Interviewer: A tyrosine sits where a helix meets a strand in our target, a DUF4440 domain-containing protein. How does the 82-residue minibinder approach it?

The target sequence is MKELLVTYYKGFAQKANWEQTLDEDFVFIMNDGEPLLGKQAYVKMCRNFCKSYQTMRVNQTIIEGDNAFVLGNYDWILPDGSTQSGNVAEIWKAENGLLKELKIYFHK

The starting binder is GEAEIDELLAEIQRQLDELARRGYREAFMRIVTDDDGERNLVIFIFRDDDDDDPFRFAPIPVNLDEVTPEQLRRILRIVRDQ

Backbone model:
């Protein structure tokens, strides 16, 4: 689980090699909303998201088997150098060596 | 200007090198061209520590063609505070 998430986050930042960490039937859920089903749908959504400035600082990670909890905050760094910040909680599940599900709870 | 941007990038690189000397598993800066042809600064910091903080990262995709010195100064602060 740990190395899978490191590969994902490192690849996400570099815009390369993160998609291969995802199962074809990947499921994304935000704020207990309607699930976004399928790897390709999630990848497409994320590519639009990557066009924004942001940092994510991980404050705590708890890994138990194929489950992970990631607590952090993110910043949008504005052109004047100031930031807008939010908190995120991510719940990851893996299966057969691939990331299978992400639930996020995201508040500005 | 451009000279200030170059100086700030050099200082960010020096701080990342310091993190690597302090035993961070990953501390690097890279320029990546995205699918739209835009150049982005990518910073990844990963500290492979014990249970309370098993890893830490700061993926910072910054468009280099539009970056301001103020944005880079903020990024430098974030790296220094690691």

Designer: Every structure and outcome here is computed, and none is measured in an assay. That tyrosine, target Tyr9, meets binder Phe55 and Phe57. The binder's first two strands cover the target helix bearing Val6, Lys10, Ala13 and Gln14, while its third runs alongside target residues 53 to 58. Each mutant carries one binder substitution and is compared with the template, the best design so far.

Interviewer: What happens on changing arginine 30 to glutamate?

Designer: Arg30, on the binder's first strand, hydrogen-bonds to target Gln14. Predicted binding is about the same. Glutamate keeps that bond and rests against the glutamine, whose amide can both donate and accept hydrogen bonds, probably explaining why either charge serves.

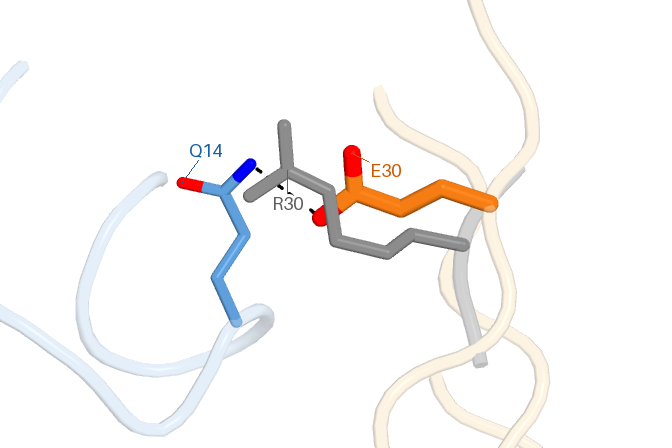
Arginine 30 to glutamate beside target Gln14, with the old side chain gray, the new one orange and the target blue. Dashes in these pictures mark polar contacts in a single prediction; some don't hold up in repeat predictions, and the text doesn't count them.

Interviewer: And glutamine 71 to histidine?

Designer: From the binder's second helix, Gln71 touches target Ile77, Leu78 and Pro79 and hydrogen-bonds to the Ile77 backbone. The mutant is level by the score. Histidine retains only the packing against Ile77, while binder Arg74 gains a salt bridge to target Asp75. The lost contacts may be minor or offset.

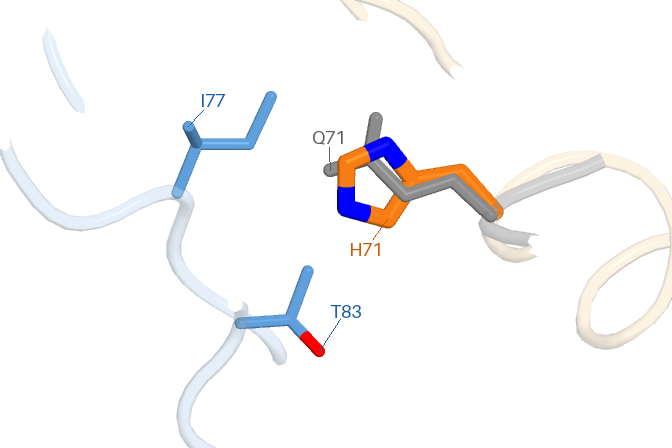
Glutamine 71 to histidine, with target Ile77 and Thr83.

Interviewer: What about phenylalanine 57 to asparagine?

Designer: This third-strand ring lies against target Tyr9, Met56 and Val58. The mutant is a poorer predicted binder. It has no reliable placement on the target, plausibly because a small polar amide cannot cover that hydrophobic patch.

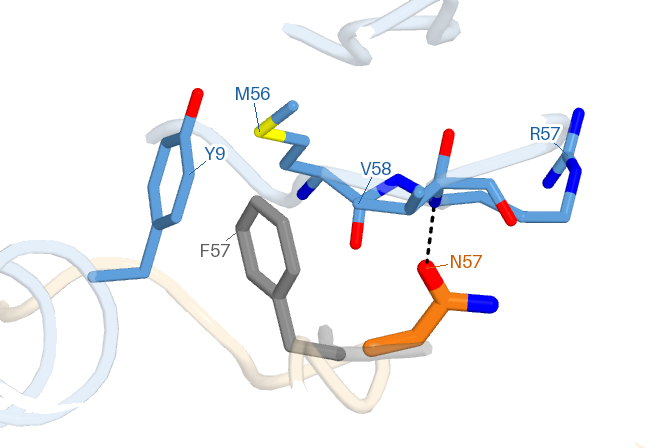
Phenylalanine 57 to asparagine, with target Tyr9, Met56, Arg57 and Val58.

Interviewer: How does aspartate 51 to serine fare?

Designer: Asp51 lies in a binder loop with no lasting target contact. Expected affinity hardly moves. Serine finds no partner either, which likely explains it, although binder Phe55 slips off target Tyr9.

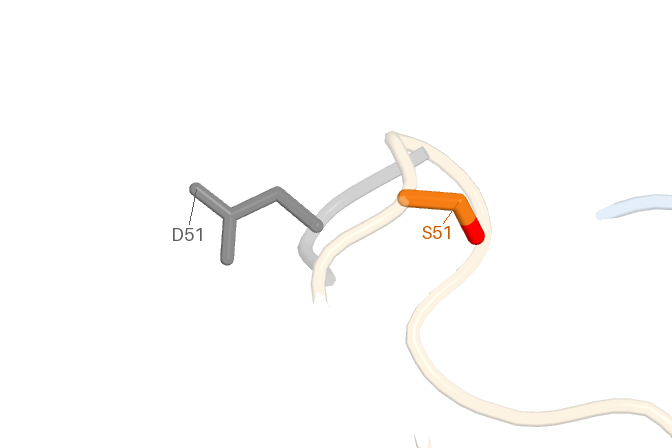
Aspartate 51 to serine, with no target residue near enough to draw.

Interviewer: Suppose we change proline 59 to tyrosine.

Designer: Pro59, in the binder's third strand, touches target Ala13 and Met56. The substitution leaves predicted binding essentially unchanged. Tyrosine touches the same pair, and its backbone hydrogen-bonds to that of Met56. The site seems to have room for a ring without rewarding it.

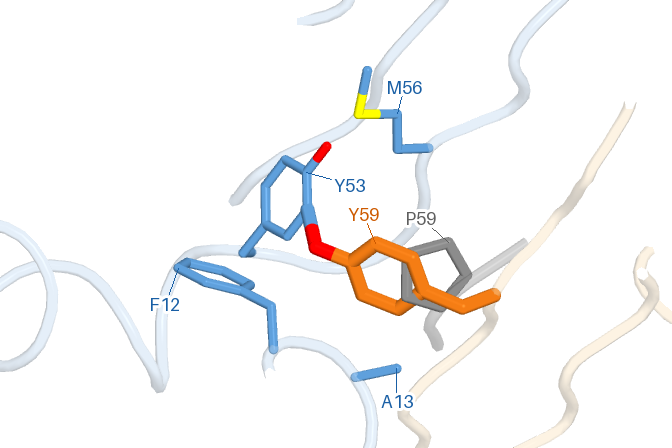
Proline 59 to tyrosine, with target Phe12, Ala13, Tyr53 and Met56.

Interviewer: And proline 59 to aspartate?

Designer: The template still has proline against target Ala13 and Met56, and this mutant is comparable by the score. Aspartate touches Ala13 and trades packing against Met56 for a backbone hydrogen bond with it. Side-chain identity appears to matter little here.

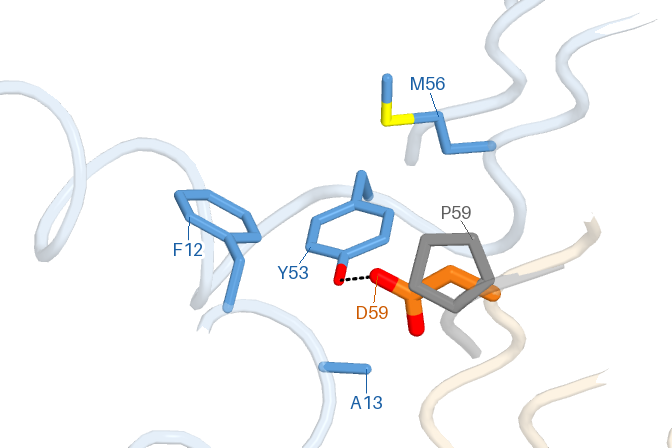
Proline 59 to aspartate, with target Phe12, Ala13, Tyr53 and Met56.

Interviewer: What does leucine 9 to isoleucine do?

Designer: Leu9, in the binder's first helix, has no steady contact with the target. No real change in affinity is expected. Isoleucine also stays out of the interface, and the contacts gained and lost around the binder's third strand apparently balance.

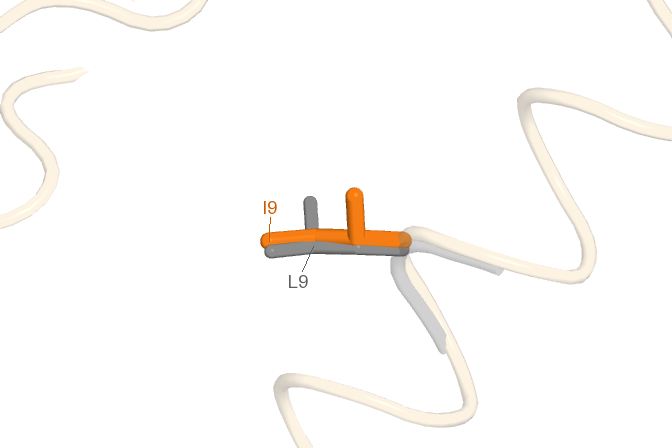
Leucine 9 to isoleucine, with no target residue near enough to draw.

Interviewer: How about glutamate 70 to arginine?

Designer: Glu70, on the binder's second helix, rests against target Asp80. The mutant is an equivalent predicted binder. Arginine touches the same aspartate, but no salt bridge appears, which may be why the opposite charge brings no benefit.

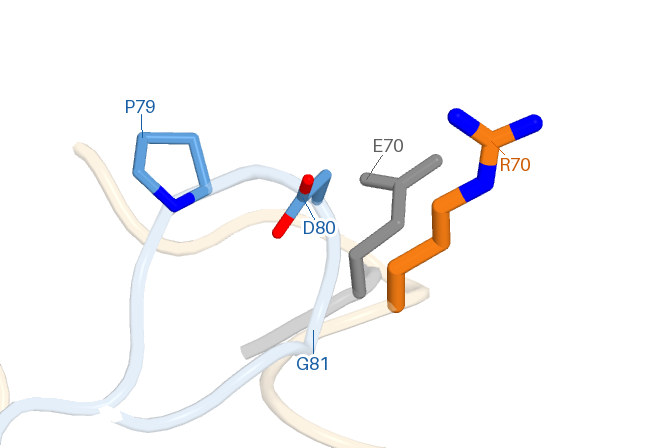
Glutamate 70 to arginine, with target Pro79, Asp80 and Gly81.

Interviewer: What comes of valine 42 to alanine?

Designer: Val42, on the binder's second strand, sits against target Ala13 and Gln14. The substitution is predicted to improve binding, and this mutant becomes the template. Alanine touches only Gln14, and the binder shifts: its Phe44 reaches target Val6, and its Arg74 gains a salt bridge to target Asp75 and a hydrogen bond to target Ser85. A smaller side chain may let the sheet settle more comfortably on the helix.

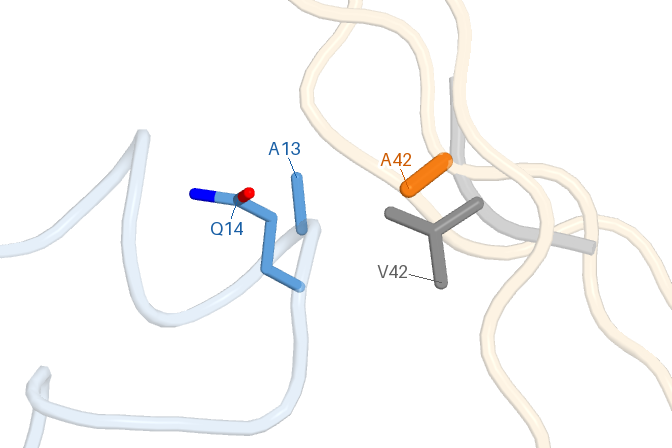
Valine 42 to alanine, with target Ala13 and Gln14.

Interviewer: With Ala42 in place, what about aspartate 50 to serine?

Designer: This binder loop residue only grazes target Lys2. Predicted affinity stays about where it is. Serine makes no lasting contact, suggesting that so marginal a charge pairing contributes little.

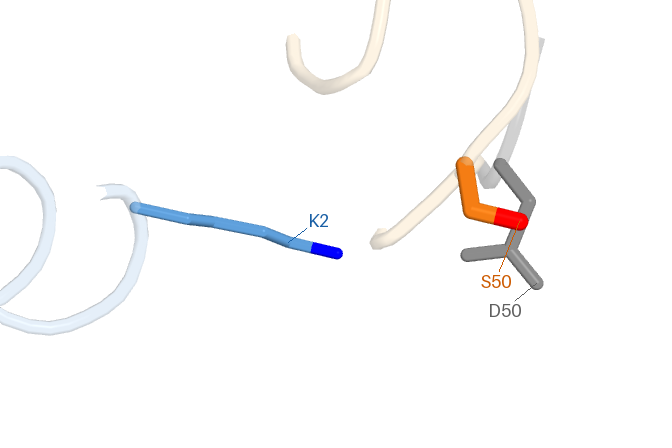
Aspartate 50 to serine, with target Lys2.

Interviewer: And glutamate 26 to threonine?

Designer: Glu26, on the binder's first strand, lies against target Lys10 and forms a salt bridge with it. The substitution is expected to reduce affinity sharply. No dependable complex emerges, so the new contacts are unknown. Threonine is shorter and uncharged, and presumably cannot hold the lysine.

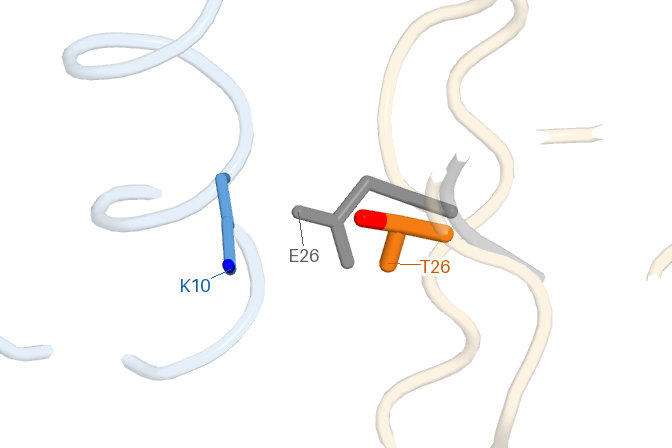
Glutamate 26 to threonine, with target Lys10.

Interviewer: What happens with arginine 30 to leucine?

Designer: Binder Arg30 still hydrogen-bonds to target Gln14. This mutant is far inferior by the score, and its position on the target is uncertain. Since glutamate is tolerated here, albeit on the earlier template, the likely need is for a polar, hydrogen-bonding side chain of either charge, which leucine lacks.

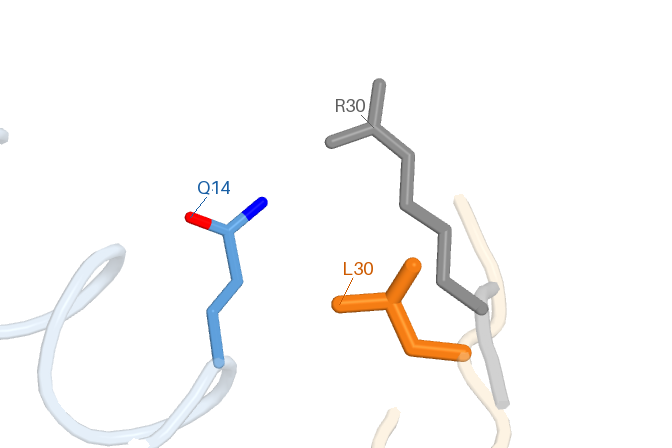
Arginine 30 to leucine, with target Gln14.

Interviewer: How does phenylalanine 44 to aspartate fare?

Designer: Phe44, on the binder's second strand, covers target Val6, Tyr9 and Lys10. The substitution is predicted to impair binding severely. The mutant finds no convincing arrangement on the target. Although aspartate could in principle pair with the lysine, it probably strips away hydrophobic packing and puts a charge against nonpolar surface.

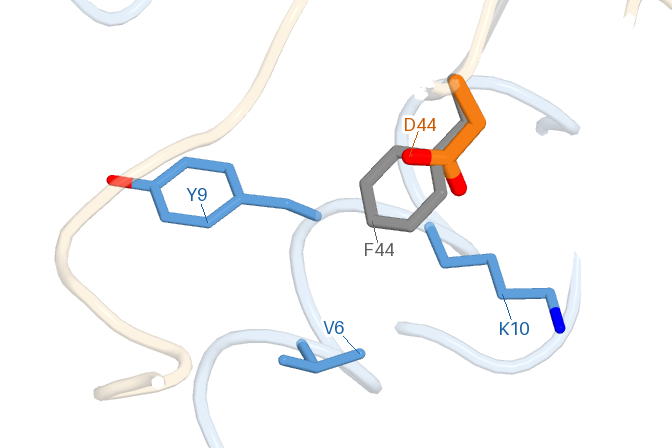
Phenylalanine 44 to aspartate, with target Val6, Tyr9 and Lys10.

Interviewer: And proline 61 to asparagine?

Designer: Pro61, in the binder's third strand, only brushes target Ala13, Lys15, Tyr53, Gln54 and Thr55. The mutant is a much better predicted binder, so the template now carries Ala42 and Asn61. Asparagine nestles against target Ala13 and hydrogen-bonds to its backbone, while its own backbone pairs with that of target Gln54. Proline lacks both a backbone NH and a polar side chain, so the gain plausibly comes from tying this position to the target's strand and helix at once.

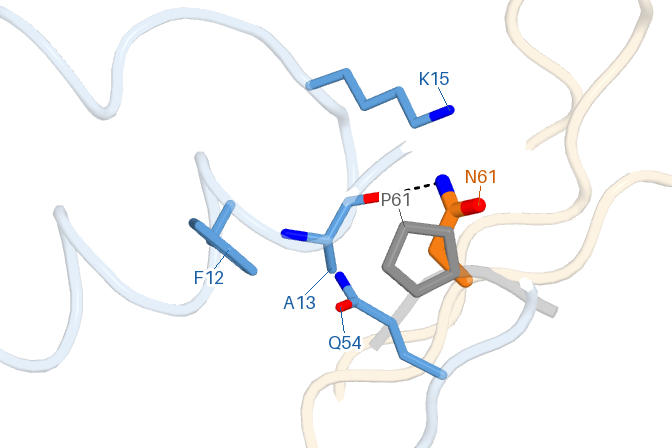
Proline 61 to asparagine, with target Phe12, Ala13, Lys15 and Gln54.

Interviewer: What does phenylalanine 57 to alanine do?

Designer: In this template, binder Phe57 contacts target Tyr9 and Val58 and shares a backbone hydrogen bond with Val58. The substitution is expected to reduce affinity greatly. Alanine merely skims target Met56, and the binder moves, its first strand losing a salt bridge to target Glu3 and packing against target Lys10. Together with the asparagine result at 57, this suggests that the large hydrophobic ring anchors the sheet.

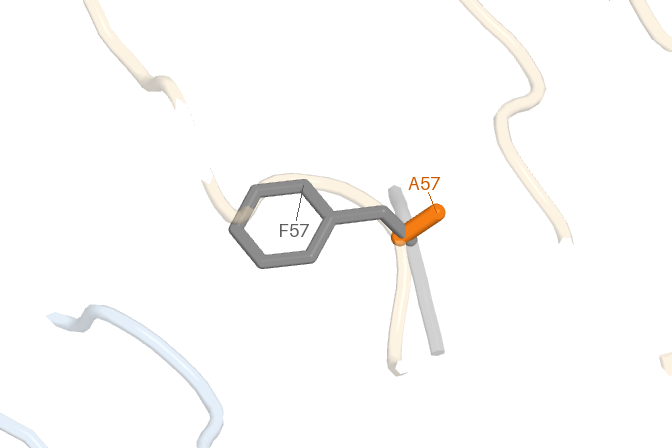
Phenylalanine 57 to alanine, with no target residue near enough to draw.

Interviewer: What about proline 59 to glycine?

Designer: Binder Pro59 now touches target Tyr9 and Met56, with a backbone hydrogen bond to the latter. The score barely separates mutant from template. Glycine gives up the packing but keeps the bond, consistent with a dispensable side chain.

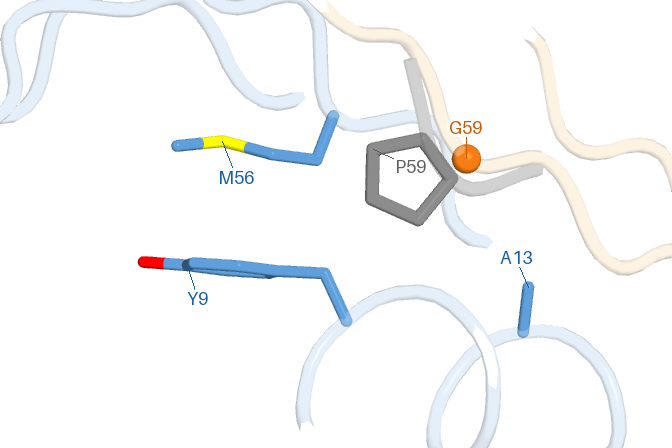
Proline 59 to glycine, with target Tyr9, Ala13 and Met56.

Interviewer: Suppose we change asparagine 61 to isoleucine.

Designer: Binder Asn61 hydrogen-bonds to the backbones of target Ala13 and Gln54. The result is a far poorer predicted binder. Isoleucine keeps the Gln54 pairing and touches target Phe12 and Ala13, but the bond to Ala13 disappears, as do the polar links from binder Asp34 and Asn40 to target Lys15. Replacing proline thus seems insufficient in itself, and the asparagine amide probably matters.

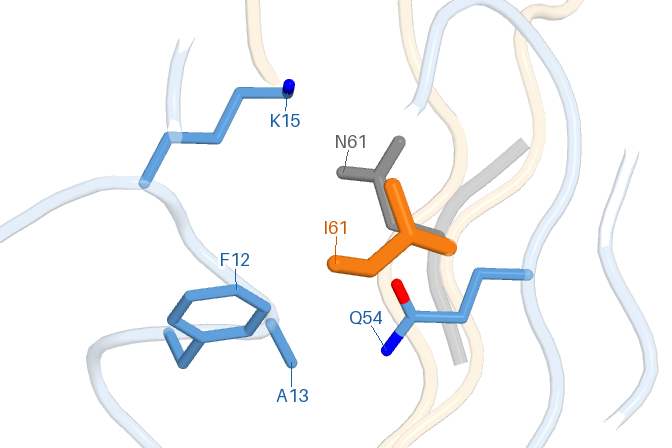
Asparagine 61 to isoleucine, with target Phe12, Ala13, Lys15 and Gln54.

Interviewer: And proline 59 to methionine?

Designer: Binder Pro59 again starts against target Tyr9 and Met56. Predicted binding is much the same. Methionine keeps those contacts and the backbone bond, and also reaches target Phe12 and Ala13. The contacts do not explain why the extra packing earns nothing.

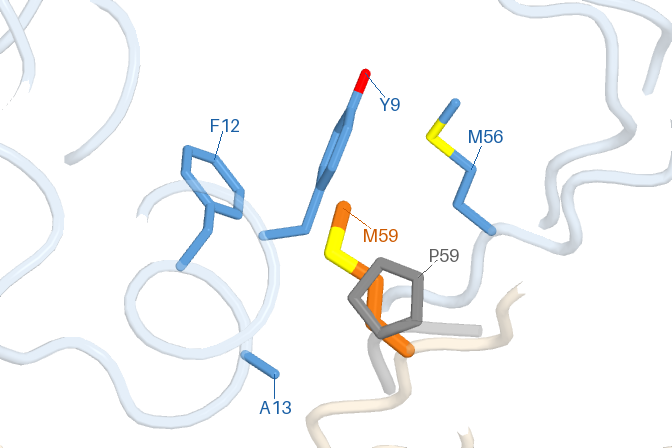
Proline 59 to methionine, with target Tyr9, Phe12, Ala13 and Met56.

Interviewer: Which design comes out best overall?

Designer: The one combining valine 42 to alanine with proline 61 to asparagine. It is a far better predicted binder than the starting design, and its interface is modelled with confidence.

Its sequence is GEAEIDELLAEIQRQLDELARRGYREAFMRIVTDDDGERNLAIFIFRDDDDDDPFRFAPINVNLDEVTPEQLRRILRIVRDQ

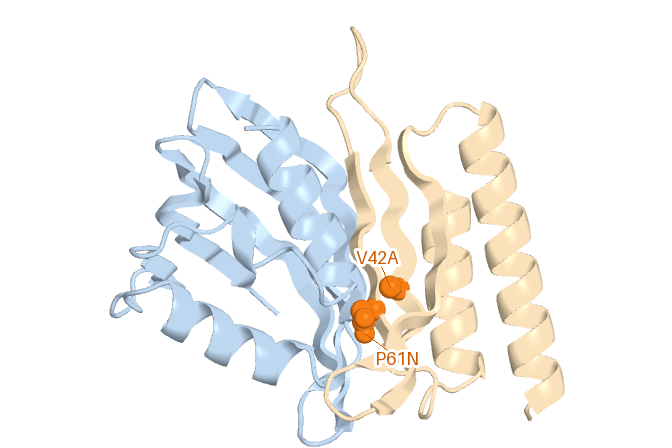
The whole final complex, with the target pale blue, the binder pale orange and the substituted side chains, Ala42 and Asn61, as orange spheres.

Interviewer: So what does this target want from a binder?

Designer: The predictions favor a sheet that covers the target's helix while pairing its edge with the backbone of target Gln54, Met56 and Val58. Large hydrophobic side chains belong at binder positions 44 and 57, around target Tyr9. Binder position 61 favors asparagine, whose amide can reach the backbone of target Ala13, and position 42 favors alanine over the bulkier valine. On the binder's first strand, the preference is for glutamate at 26, facing target Lys10, and a hydrogen-bonding side chain at 30, facing target Gln14.

Binder position 59 accepts very different side chains, and the substitutions at 9, 50, 51, 70 and 71 make little predicted difference. What the predictions discourage is trading the rings at 44 and 57 for small or polar residues, removing the acid at 26, or putting a hydrophobic side chain in place of the hydrogen-bonding ones at 30 and 61.